# Shaping a Minibinder for a VapC Family Toxin

The target is a type II toxin-antitoxin system VapC family toxin from Pseudonocardiaceae.

Target sequence: MIYLDSCAAIKLLVAEPESAALVDWLSGRESEVVMSSGLLRVELHRALHRIGAAADVVKQADQLLDGLHLRPIDAVLRDAARLDGQHLRSLDAIHLATALSSASAPTFVTYDTKLARHAHQAGLRVAAPGAPTAALPSEG

Starting binder: RLKDFLKELRERIGFDEEMTMERTEDGYIYKFETKTITVIVHVVDNRIEPLTSDNVESQDDNTLVLRDGDYTYRFVVDDGRLYVLFVDNQ

Here is the predicted structure of the unmutated complex.
Amino acid sequence: MIYLDSCAAIKLLVAEPESAALVDWLSGRESEVVMSSGLLRVELHRALHRIGAAADVVKQADQLLDGLHLRPIDAVLRDAARLDGQHLRSLDAIHLATALSSASAPTFVTYDTKLARHAHQAGLRVAAPGAPTAALPSEG
Amino acid sequence: RLKDFLKELRERIGFDEEMTMERTEDGYIYKFETKTITVIVHVVDNRIEPLTSDNVESQDDNTLVLRDGDYTYRFVVDDGRLYVLFVDNQ
């Protein structure tokens, strides 16, 4: 089970230094279910608007999202509100609570070092394929 | 589904190109390579400056547009991060 947050998912739509490594890492794990929050649909499209992405990239975002198992935001709001972490941001709390709601604990894929720390402290394995810092202990 | 998406993604030009990033004292240097061009850019805060001038069609503070034959590459800095988008001019 793999969980993608928004910074990981955007690397599958536009070229960033880590994109090739992320694609290779996912391709080596084709048997695993890849999940996220329904929040991801909003975050990806807002990010594409900010960077001026063309219509074909916007369509690819919907194709990516249709390939993921997205959980409804409403299912985790109470758990997200109650998560530990004084500096855990609200949208990050929704992602983390969504990952923790899975019966099979996913590997949490994020490139946000603060969110990675919160996910690790919550007991999740964390991965950031291609990241220059190997500061995160779990690489899957 | 997702594997079909990933297969199609690898066929896009933007993911066949090589990009590297190196931290500097005040920002980041990115190297973007295609078959025909090499682009080196310096990103500081939300600004982009090309260190190579070849193939630059236009730029502003956070955007750089490059032409490589039939392809146009748009470099966009958003929240201190570099994104590369391509436009097929065919």
């Amino acid at each position: 089970m793999i969980y993608l947050d928004s910074c990981a998912a955007i690397k599958l739509l536009v070229a960033e230094p880590e994109s090739a490594a992320l694609v290779d890492w996912l391709s080596g794990r084709e048997s695993e279910v890849v999940m996220s929050s329904g929040l991801l649909r909003v975050e990806l499209h807002r990010a594409l608007h900010r960077i001026g992405a063309a219509a074909d990239v916007v369509k690819q975002a919907d194709q990516l999202l249709d390939g993921l198992h997205l959980r409804p935001i409403d299912a985790v709001l109470r758990d997200a509100a109650r998560l530990d972490g004084q500096h855990l941001r609200s949208l990050d709390a929704i992602h983390l609570a969504t990952a923790l709601s899975s019966a099979s604990a996913p590997t949490f894929v994020t490139y946000d070092t603060k969110l990675a720390r919160h996910a690790h402290q919550a007991g999740l394995r964390v991965a950031a394929p291609g990241a220059p810092t190997a500061a995160l202990p779990s690489e899957g | 589904r997702l594997k079909d998406f990933l297969k199609e993604l690898r066929e896009r030009i933007g993911f066949d190109e090589e990009m590297t990033m190196e931290r500097t004292e005040d920002g980041y240097i990115y190297k973007f390579e295609t078959k025909t061009i090499t682009v080196i850019v310096h990103v500081v805060d939300n600004r982009i400056e090309p260190l190579t001038s070849d193939n630059v069609e236009s730029q502003d503070d956070n955007t750089l547009v490059l032409r490589d034959g039939d392809y146009t590459y748009r470099f966009v800095v958003d929240d201190g991060r570099l994104y590369v988008l391509f436009v097929d001019n065919q």

Every structure here is predicted, and every verdict on binding is computed from those models rather than measured.

## 1. D88S

Binder residue D88, on strand 8, has no lasting contact with the target. What happens when D88S trades its negative charge for a small hydroxyl group?

Predicted binding is essentially unchanged. S88 does not engage the target either, so the charge here probably matters little. The starting design remains the running best.

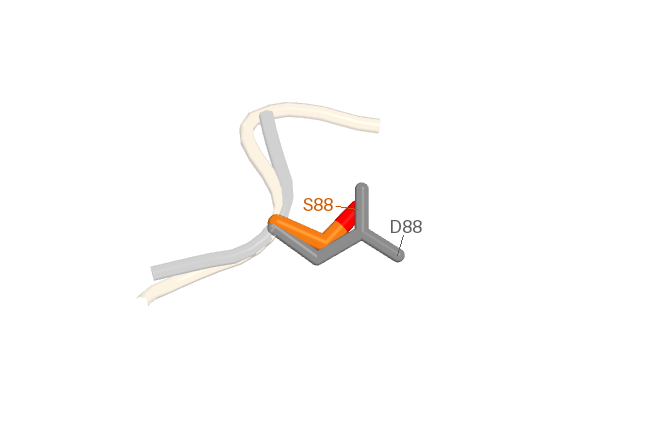
D88S, with the old side chain in gray and the new in orange; target residues, blue in close-ups, are too distant to appear. The close-ups each come from a single predicted structure, whose polar contacts are dashed; only those that persist from model to model count as bonds in the text.

## 2. E18K, M19W and T52S

On binder strand 1, M19 lies against target A15, E16 and P17, while its neighbor E18 and strand 4's T52 have no regular target partners. How do E18K, M19W and T52S fare together?

They are predicted to strengthen binding, and this design becomes the running best. W19 meets the same target residues as the methionine did. Binder L9 and R10 gain packing against target V23 and D24, respectively, while binder M21 leaves target P17 and binder L85 leaves target A53. The broad indole ring may cover the target loop better, though no substitution can be credited alone.

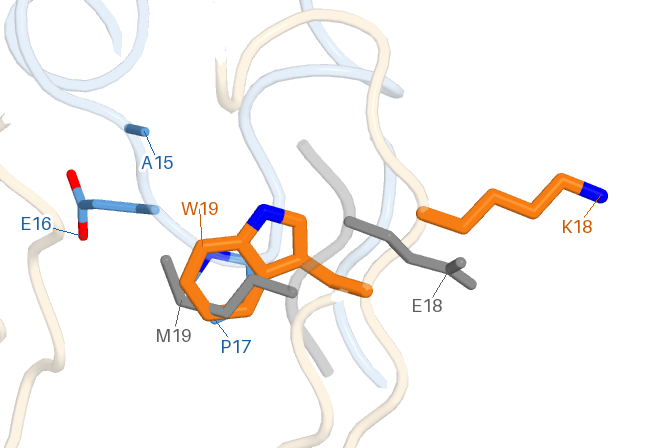
M19W and E18K, with target A15, E16 and P17.

## 3. G14A

G14, in the binder loop after helix 1, only grazes target A15. Does the methyl group added by G14A make a difference?

Predicted binding is weaker, so glycine stays. A14 holds no contact with the target, binder F15 loses target L12 and L13, and binder R10 loses its packing against target D24. Glycine allows backbone angles that other residues resist, and the loop may need that freedom to seat F15.

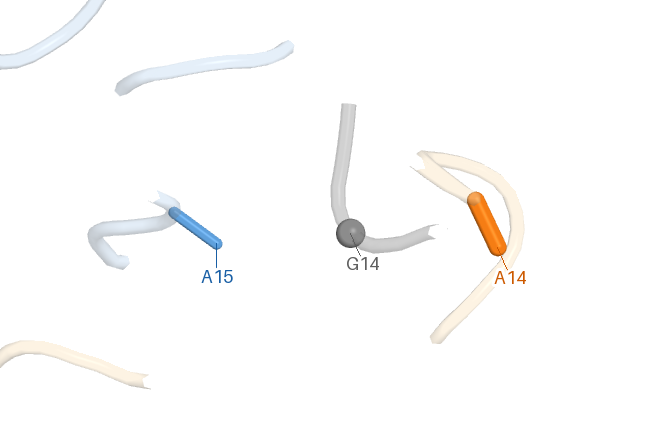
G14A beside target A15.

## 4. Q59L

Q59 sits on binder strand 5, outside the interface. What comes of making it hydrophobic with Q59L?

Predicted binding stays about level, and the substitution is dropped. Binder L85 regains target A53, but L59 itself finds no partner. A hydrophobic side chain presumably offers little without a surface to bury against.

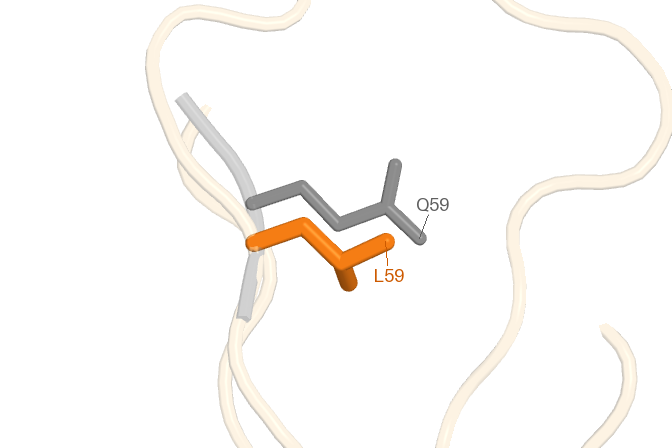
Q59L, with no target residue near enough to show.

## 5. E17I, Y30T and L82N

Binder loop residue E17 brushes target A20. The binder's Y30, on strand 2, rests against target P17, and its L82, on strand 8, skims target A15, E16 and P17. What follows from combining E17I, Y30T and L82N?

The combination is predicted to weaken binding and is set aside. I17 and T30 lack stable target contacts, N82 only brushes target E16 and P17, and binder D78 loses target I51. Aromatic rings pair well with proline, so losing the tyrosine may contribute, but the effects cannot be separated here.

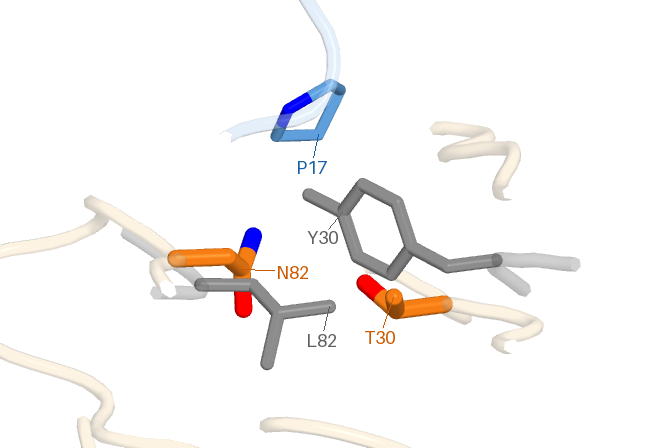
L82N and Y30T around target P17.

## 6. Y83N

Y83, on binder strand 8, nestles against target V14, E16 and I51. How does the smaller, polar side chain of Y83N compare?

Predicted binding is weaker, and tyrosine is retained. N83 still meets target V14 and E16 but no longer reaches I51, and binder helix 1 loses some packing against target V23 and D24. The ring probably bridges separate hydrophobic parts of the target that asparagine is too short to span.

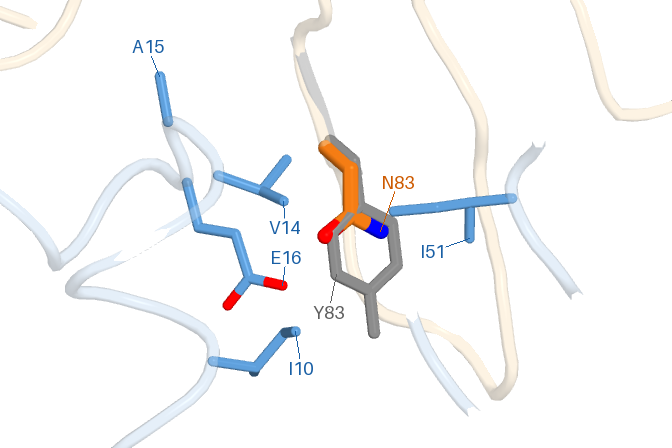
Y83N among target I10, V14, A15, E16 and I51.

## 7. G14P, E17I and R81N

The binder's loop residues G14 and E17 lightly touch target A15 and A20, respectively, and its strand 8 residue R81 just reaches target E16. What do G14P, E17I and R81N do?

Together they are predicted to weaken binding, so the running best stands. None of the new residues keeps hold of the target. Binder F15 shifts from target L12 and L13 toward A20 and V23, and binder R10 loses packing against target D24. Proline may reshape the loop, consistent with G14A, although the other substitutions could share the blame.

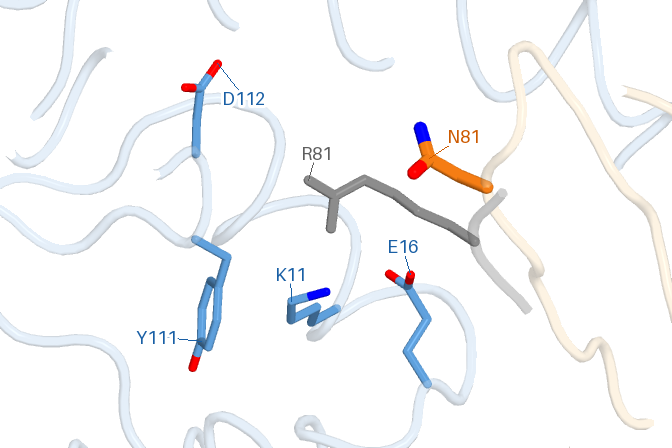
R81N with target K11, E16, Y111 and D112.

## 8. F5H, F15M and L82R

F5, on binder helix 1, presses against target Q60, Q63 and L64. Binder loop residue F15 covers target L12 through A15 and S19, and binder L82 skims target A15 through P17. Where do F5H, F15M and L82R take the design?

Predicted binding is far weaker, and all three are discarded. The binder cannot be placed reliably on the target, so there are no new contacts to interpret. Replacing both phenylalanines while putting a charge where leucine was may remove too much hydrophobic support.

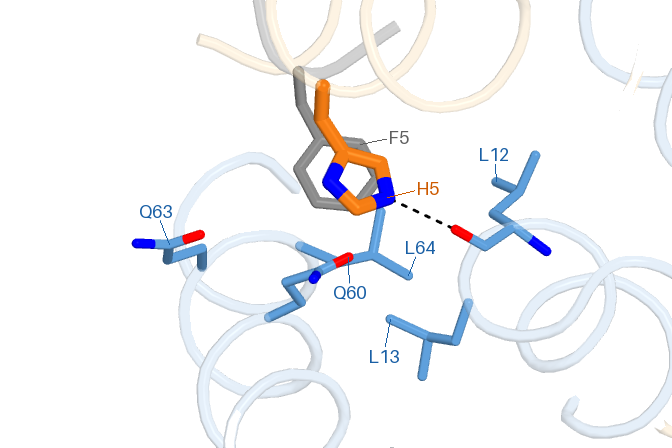
F5H with target L12, L13, Q60, Q63 and L64.

## 9. D4S and D16T

Neither D4 on binder helix 1 nor D16 in the following loop consistently touches the target. Does removing their charges with D4S and D16T matter?

The pair is predicted to weaken binding and is not adopted. T16 grazes target A20, binder L6 gains target V23, and binder I13 gains target S19. Meanwhile binder F15 loses target L12, L13 and V14. The binder appears to settle differently, with new contacts that may not repay what F15 gives up.

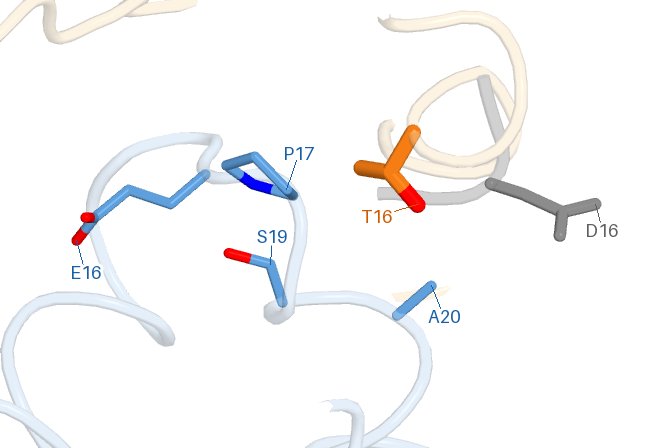
D16T with target E16, P17, S19 and A20, the old binder overlaid on the new pose.

## 10. L82N

Binder L82 makes only glancing contact with target A15, E16 and P17. What does L82N do by itself?

Predicted binding is much weaker, so leucine stays. No trustworthy arrangement of the complex emerges. Such light contacts hardly explain the loss; leucine may instead support the binder's own fold beside the target loop. That would fit the losses in designs 5 and 8, though why design 5 suffers less with the same substitution is unclear.

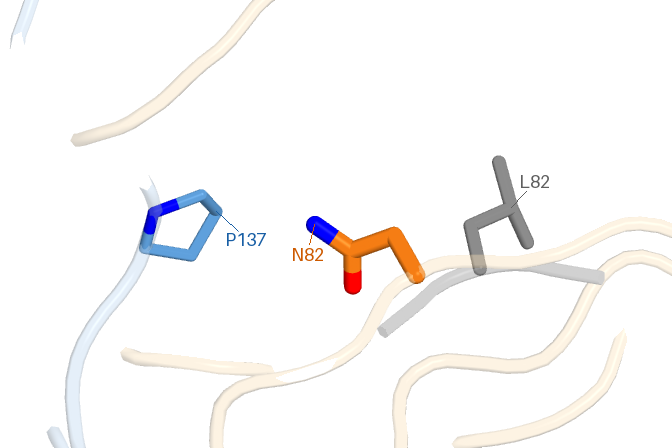
L82N with target P137.

## 11. F86V

F86, on binder strand 8, leans against target A15. What is the effect of F86V, which replaces the ring with a short, branched side chain?

Predicted binding is far stronger, making this the running best. V86 has no persistent target contact, but binder M21 regains target P17 and binder L85 regains target A53, while binder R10 loses packing against target D24. Valine suits a β-strand, and removing the bulky ring may let the sheet sit better against the target.

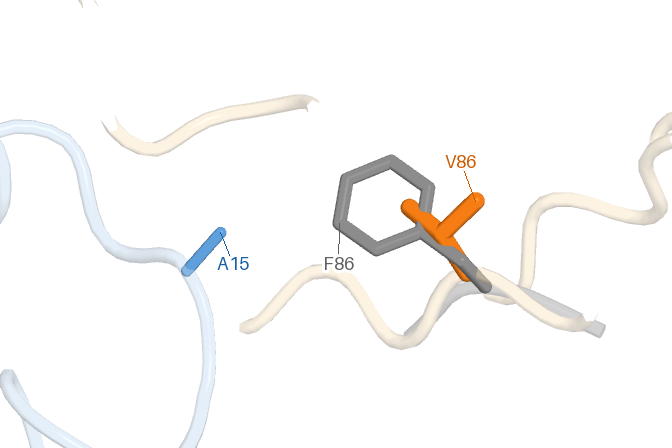
F86V beside target A15.

## 12. F15M

In the running best, binder F15 contacts target L12, V14, A15 and S19. How does a flexible hydrophobic side chain serve here, with F15M alone?

The substitution is predicted to weaken binding, and phenylalanine is kept. M15 touches target L12 through A15 but not S19, and binder R74 gains a hydrogen bond to the backbone of target G52. Since methionine still makes ample contact, the difference may lie in how a flat, rigid ring fills this site.

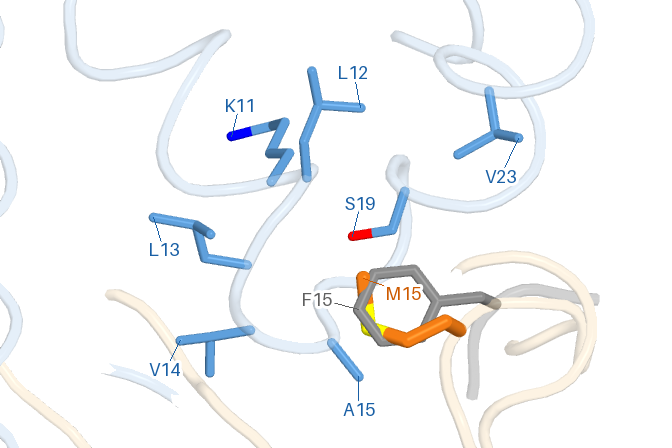
F15M among target K11, L12, L13, V14, A15, S19 and V23.

## 13. L9R, Y28V and Y30K

L9, on binder helix 1, sits against target L12 and V23. On binder strand 2, Y28 has no regular target partner and Y30 meets target P17. What results from L9R, Y28V and Y30K?

This design's predicted binding is far weaker, and it goes no further. R9 keeps leucine's partners and adds hydrogen bonds to target Q60 and the backbone of target L12. V28 and K30 do not engage the target, binder M21 loses target P17, and binder F15 loses target V14 and A15. Placing charges at hydrophobic sites probably costs more than the hydrogen bonds return, though no substitution is isolated.

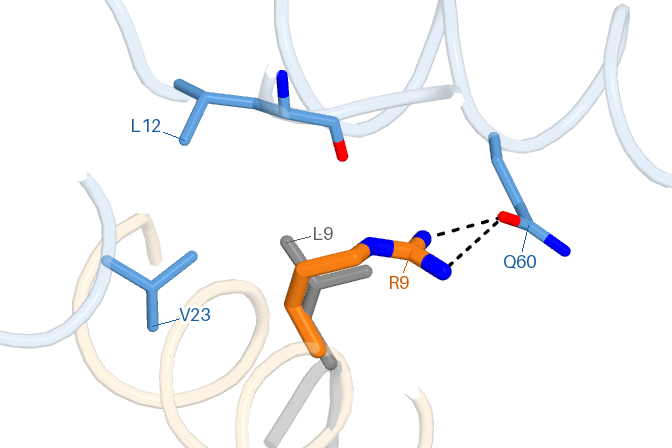
L9R with target L12, V23 and Q60.

## 14. F5S, R12H and W19M

Binder F5 lies against target Q60, Q63 and L64, binder loop residue R12 hydrogen-bonds to that same Q60, and binder W19 covers target A15 through P17. How does the design respond to F5S, R12H and W19M?

They are predicted to weaken binding greatly, leaving the running best in place. S5 scarcely reaches target Q63 and L64, H12 loses the hydrogen bond, and M19 keeps tryptophan's partners. Binder F15 also loses target V14 and A15. A loosened grip on the target helix around Q60 is a plausible cause, but the return to methionine may contribute.

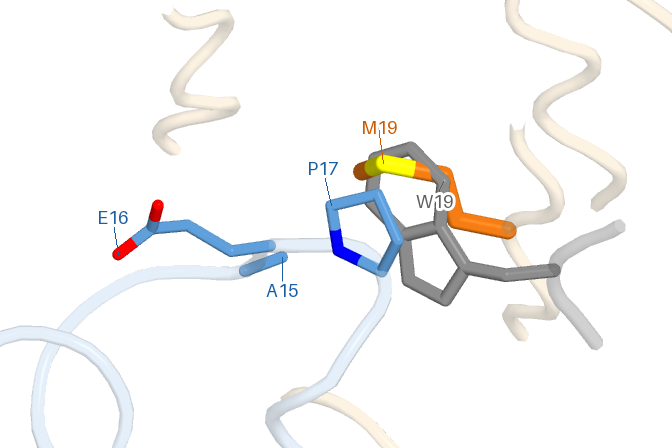
W19M against target A15, E16 and P17.

## 15. I13P and D16T

In the binder loop, I13 brushes target A15 and D16 brushes target A20. What happens with I13P and D16T together?

Predicted binding is stronger, and both join the running best. Neither new residue holds a target contact, and binder L9 loses target V23, so the contacts do not explain the gain. Proline may stiffen the loop in a useful shape. D16T also appears in design 9, which fares worse, but it is never tested alone and its role remains open.

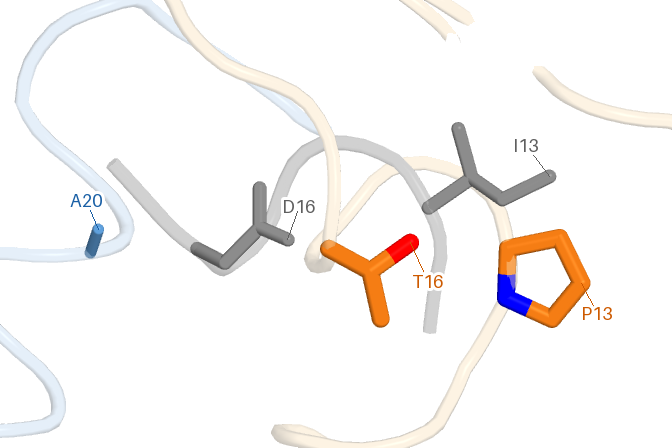
I13P and D16T near target A20.

## 16. K31R, I40T and Q59L

K31, I40 and Q59, on binder strands 2, 3 and 5, all lie outside the interface. What do K31R, I40T and Q59L change?

Predicted binding holds about steady, and none is carried forward. The new side chains also stay clear of the target, which probably explains why they are tolerated.

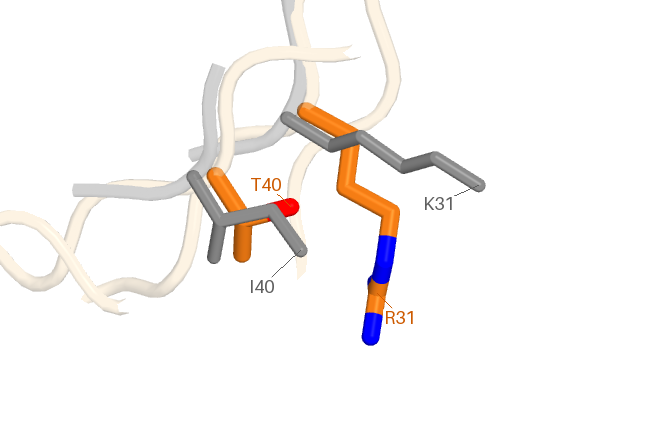
K31R and I40T, with no target residue within drawing distance.

## 17. E17M

Binder loop residue E17 has no sustained target contact in the running best. What does exchanging its charge for a hydrophobic chain, E17M, bring?

Predicted binding is far weaker, so glutamate stays. M17 grazes target A15, binder L9 regains target V23, and binder Y83 loses target I10. These small shifts do not account for so large a loss. Both designs containing E17I also lose ground, suggesting that a polar or acidic residue here helps maintain the loop.

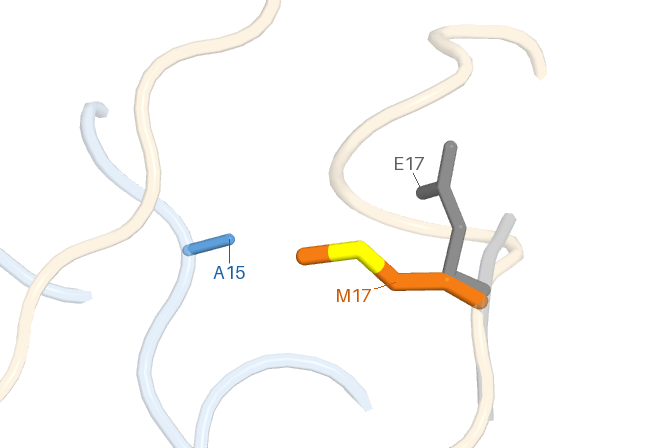
E17M near target A15.

## 18. K7R, G14A and T38S

The binder's K7, on helix 1, and T38, on strand 3, make no lasting target contact, while its G14 skims target A15. How do the chemically modest K7R, G14A and T38S turn out?

They are predicted to weaken binding sharply and are rejected. A14 still skims target A15, but binder R12, M21 and Y83 lose packing against target Q60, P132 and I10, respectively. G14A is the natural suspect given design 3, although its companions may add to the loss.

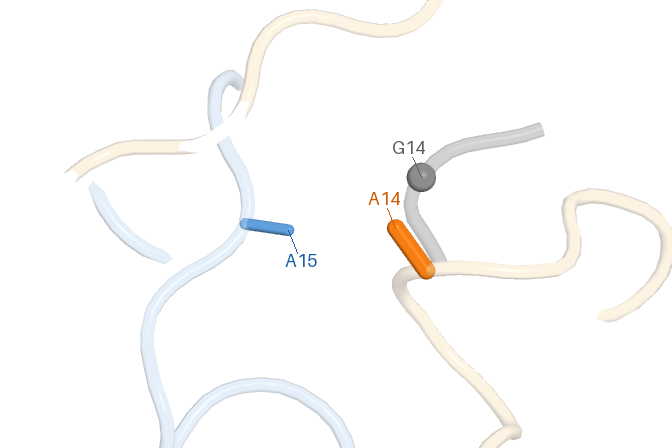
G14A next to target A15.

## What this target wants from a binder

The overall best is design 15, which carries I13P, D16T, E18K, M19W, T52S and F86V. Its predicted binding is far stronger than that of the starting design, and its interface is modelled with confidence.

Final binder: RLKDFLKELRERPGFTEKWTMERTEDGYIYKFETKTITVIVHVVDNRIEPLSSDNVESQDDNTLVLRDGDYTYRFVVDDGRLYVLVVDNQ

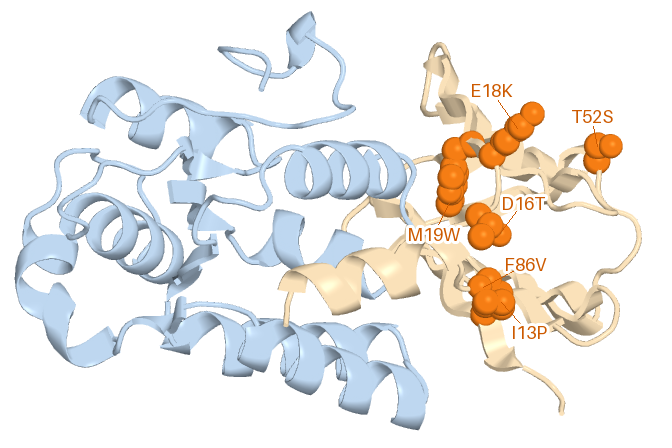
The final complex, with the target in pale blue, the binder in pale orange and side chains that differ from the start as orange spheres.

The predictions favor aromatic cover for the target stretch from L12 to P17. Binder F15 lies across target L12 through A15 and S19, and binder Y83 links target V14 and E16 with I10 and I51. Methionine at the former or asparagine at the latter weakens predicted binding. Binder W19 and Y30 complete the cover around target P17, though their evidence comes from combined substitutions.

On binder helix 1, the models favor hydrophobic side chains: F5 against target Q60, Q63 and L64, and L9 against target L12, again judged from combinations. Polar links accompany this packing, including salt bridges from binder K3, R10 and D78 to target E30, D24 and R50, respectively. Binder R12 hydrogen-bonds to target Q60, and the backbone of binder V84 pairs with that of target A15. None of these links is tested alone.

Binder positions with little direct contact matter too. The predictions favor glycine at 14, glutamate at 17, leucine at 82, valine over phenylalanine at 86, and P13 together with T16. They disfavor stripping the rings that cover the target, placing polar or charged residues at the binder's hydrophobic positions 5, 9 and 82, and making loop changes that pull F15 from its seat.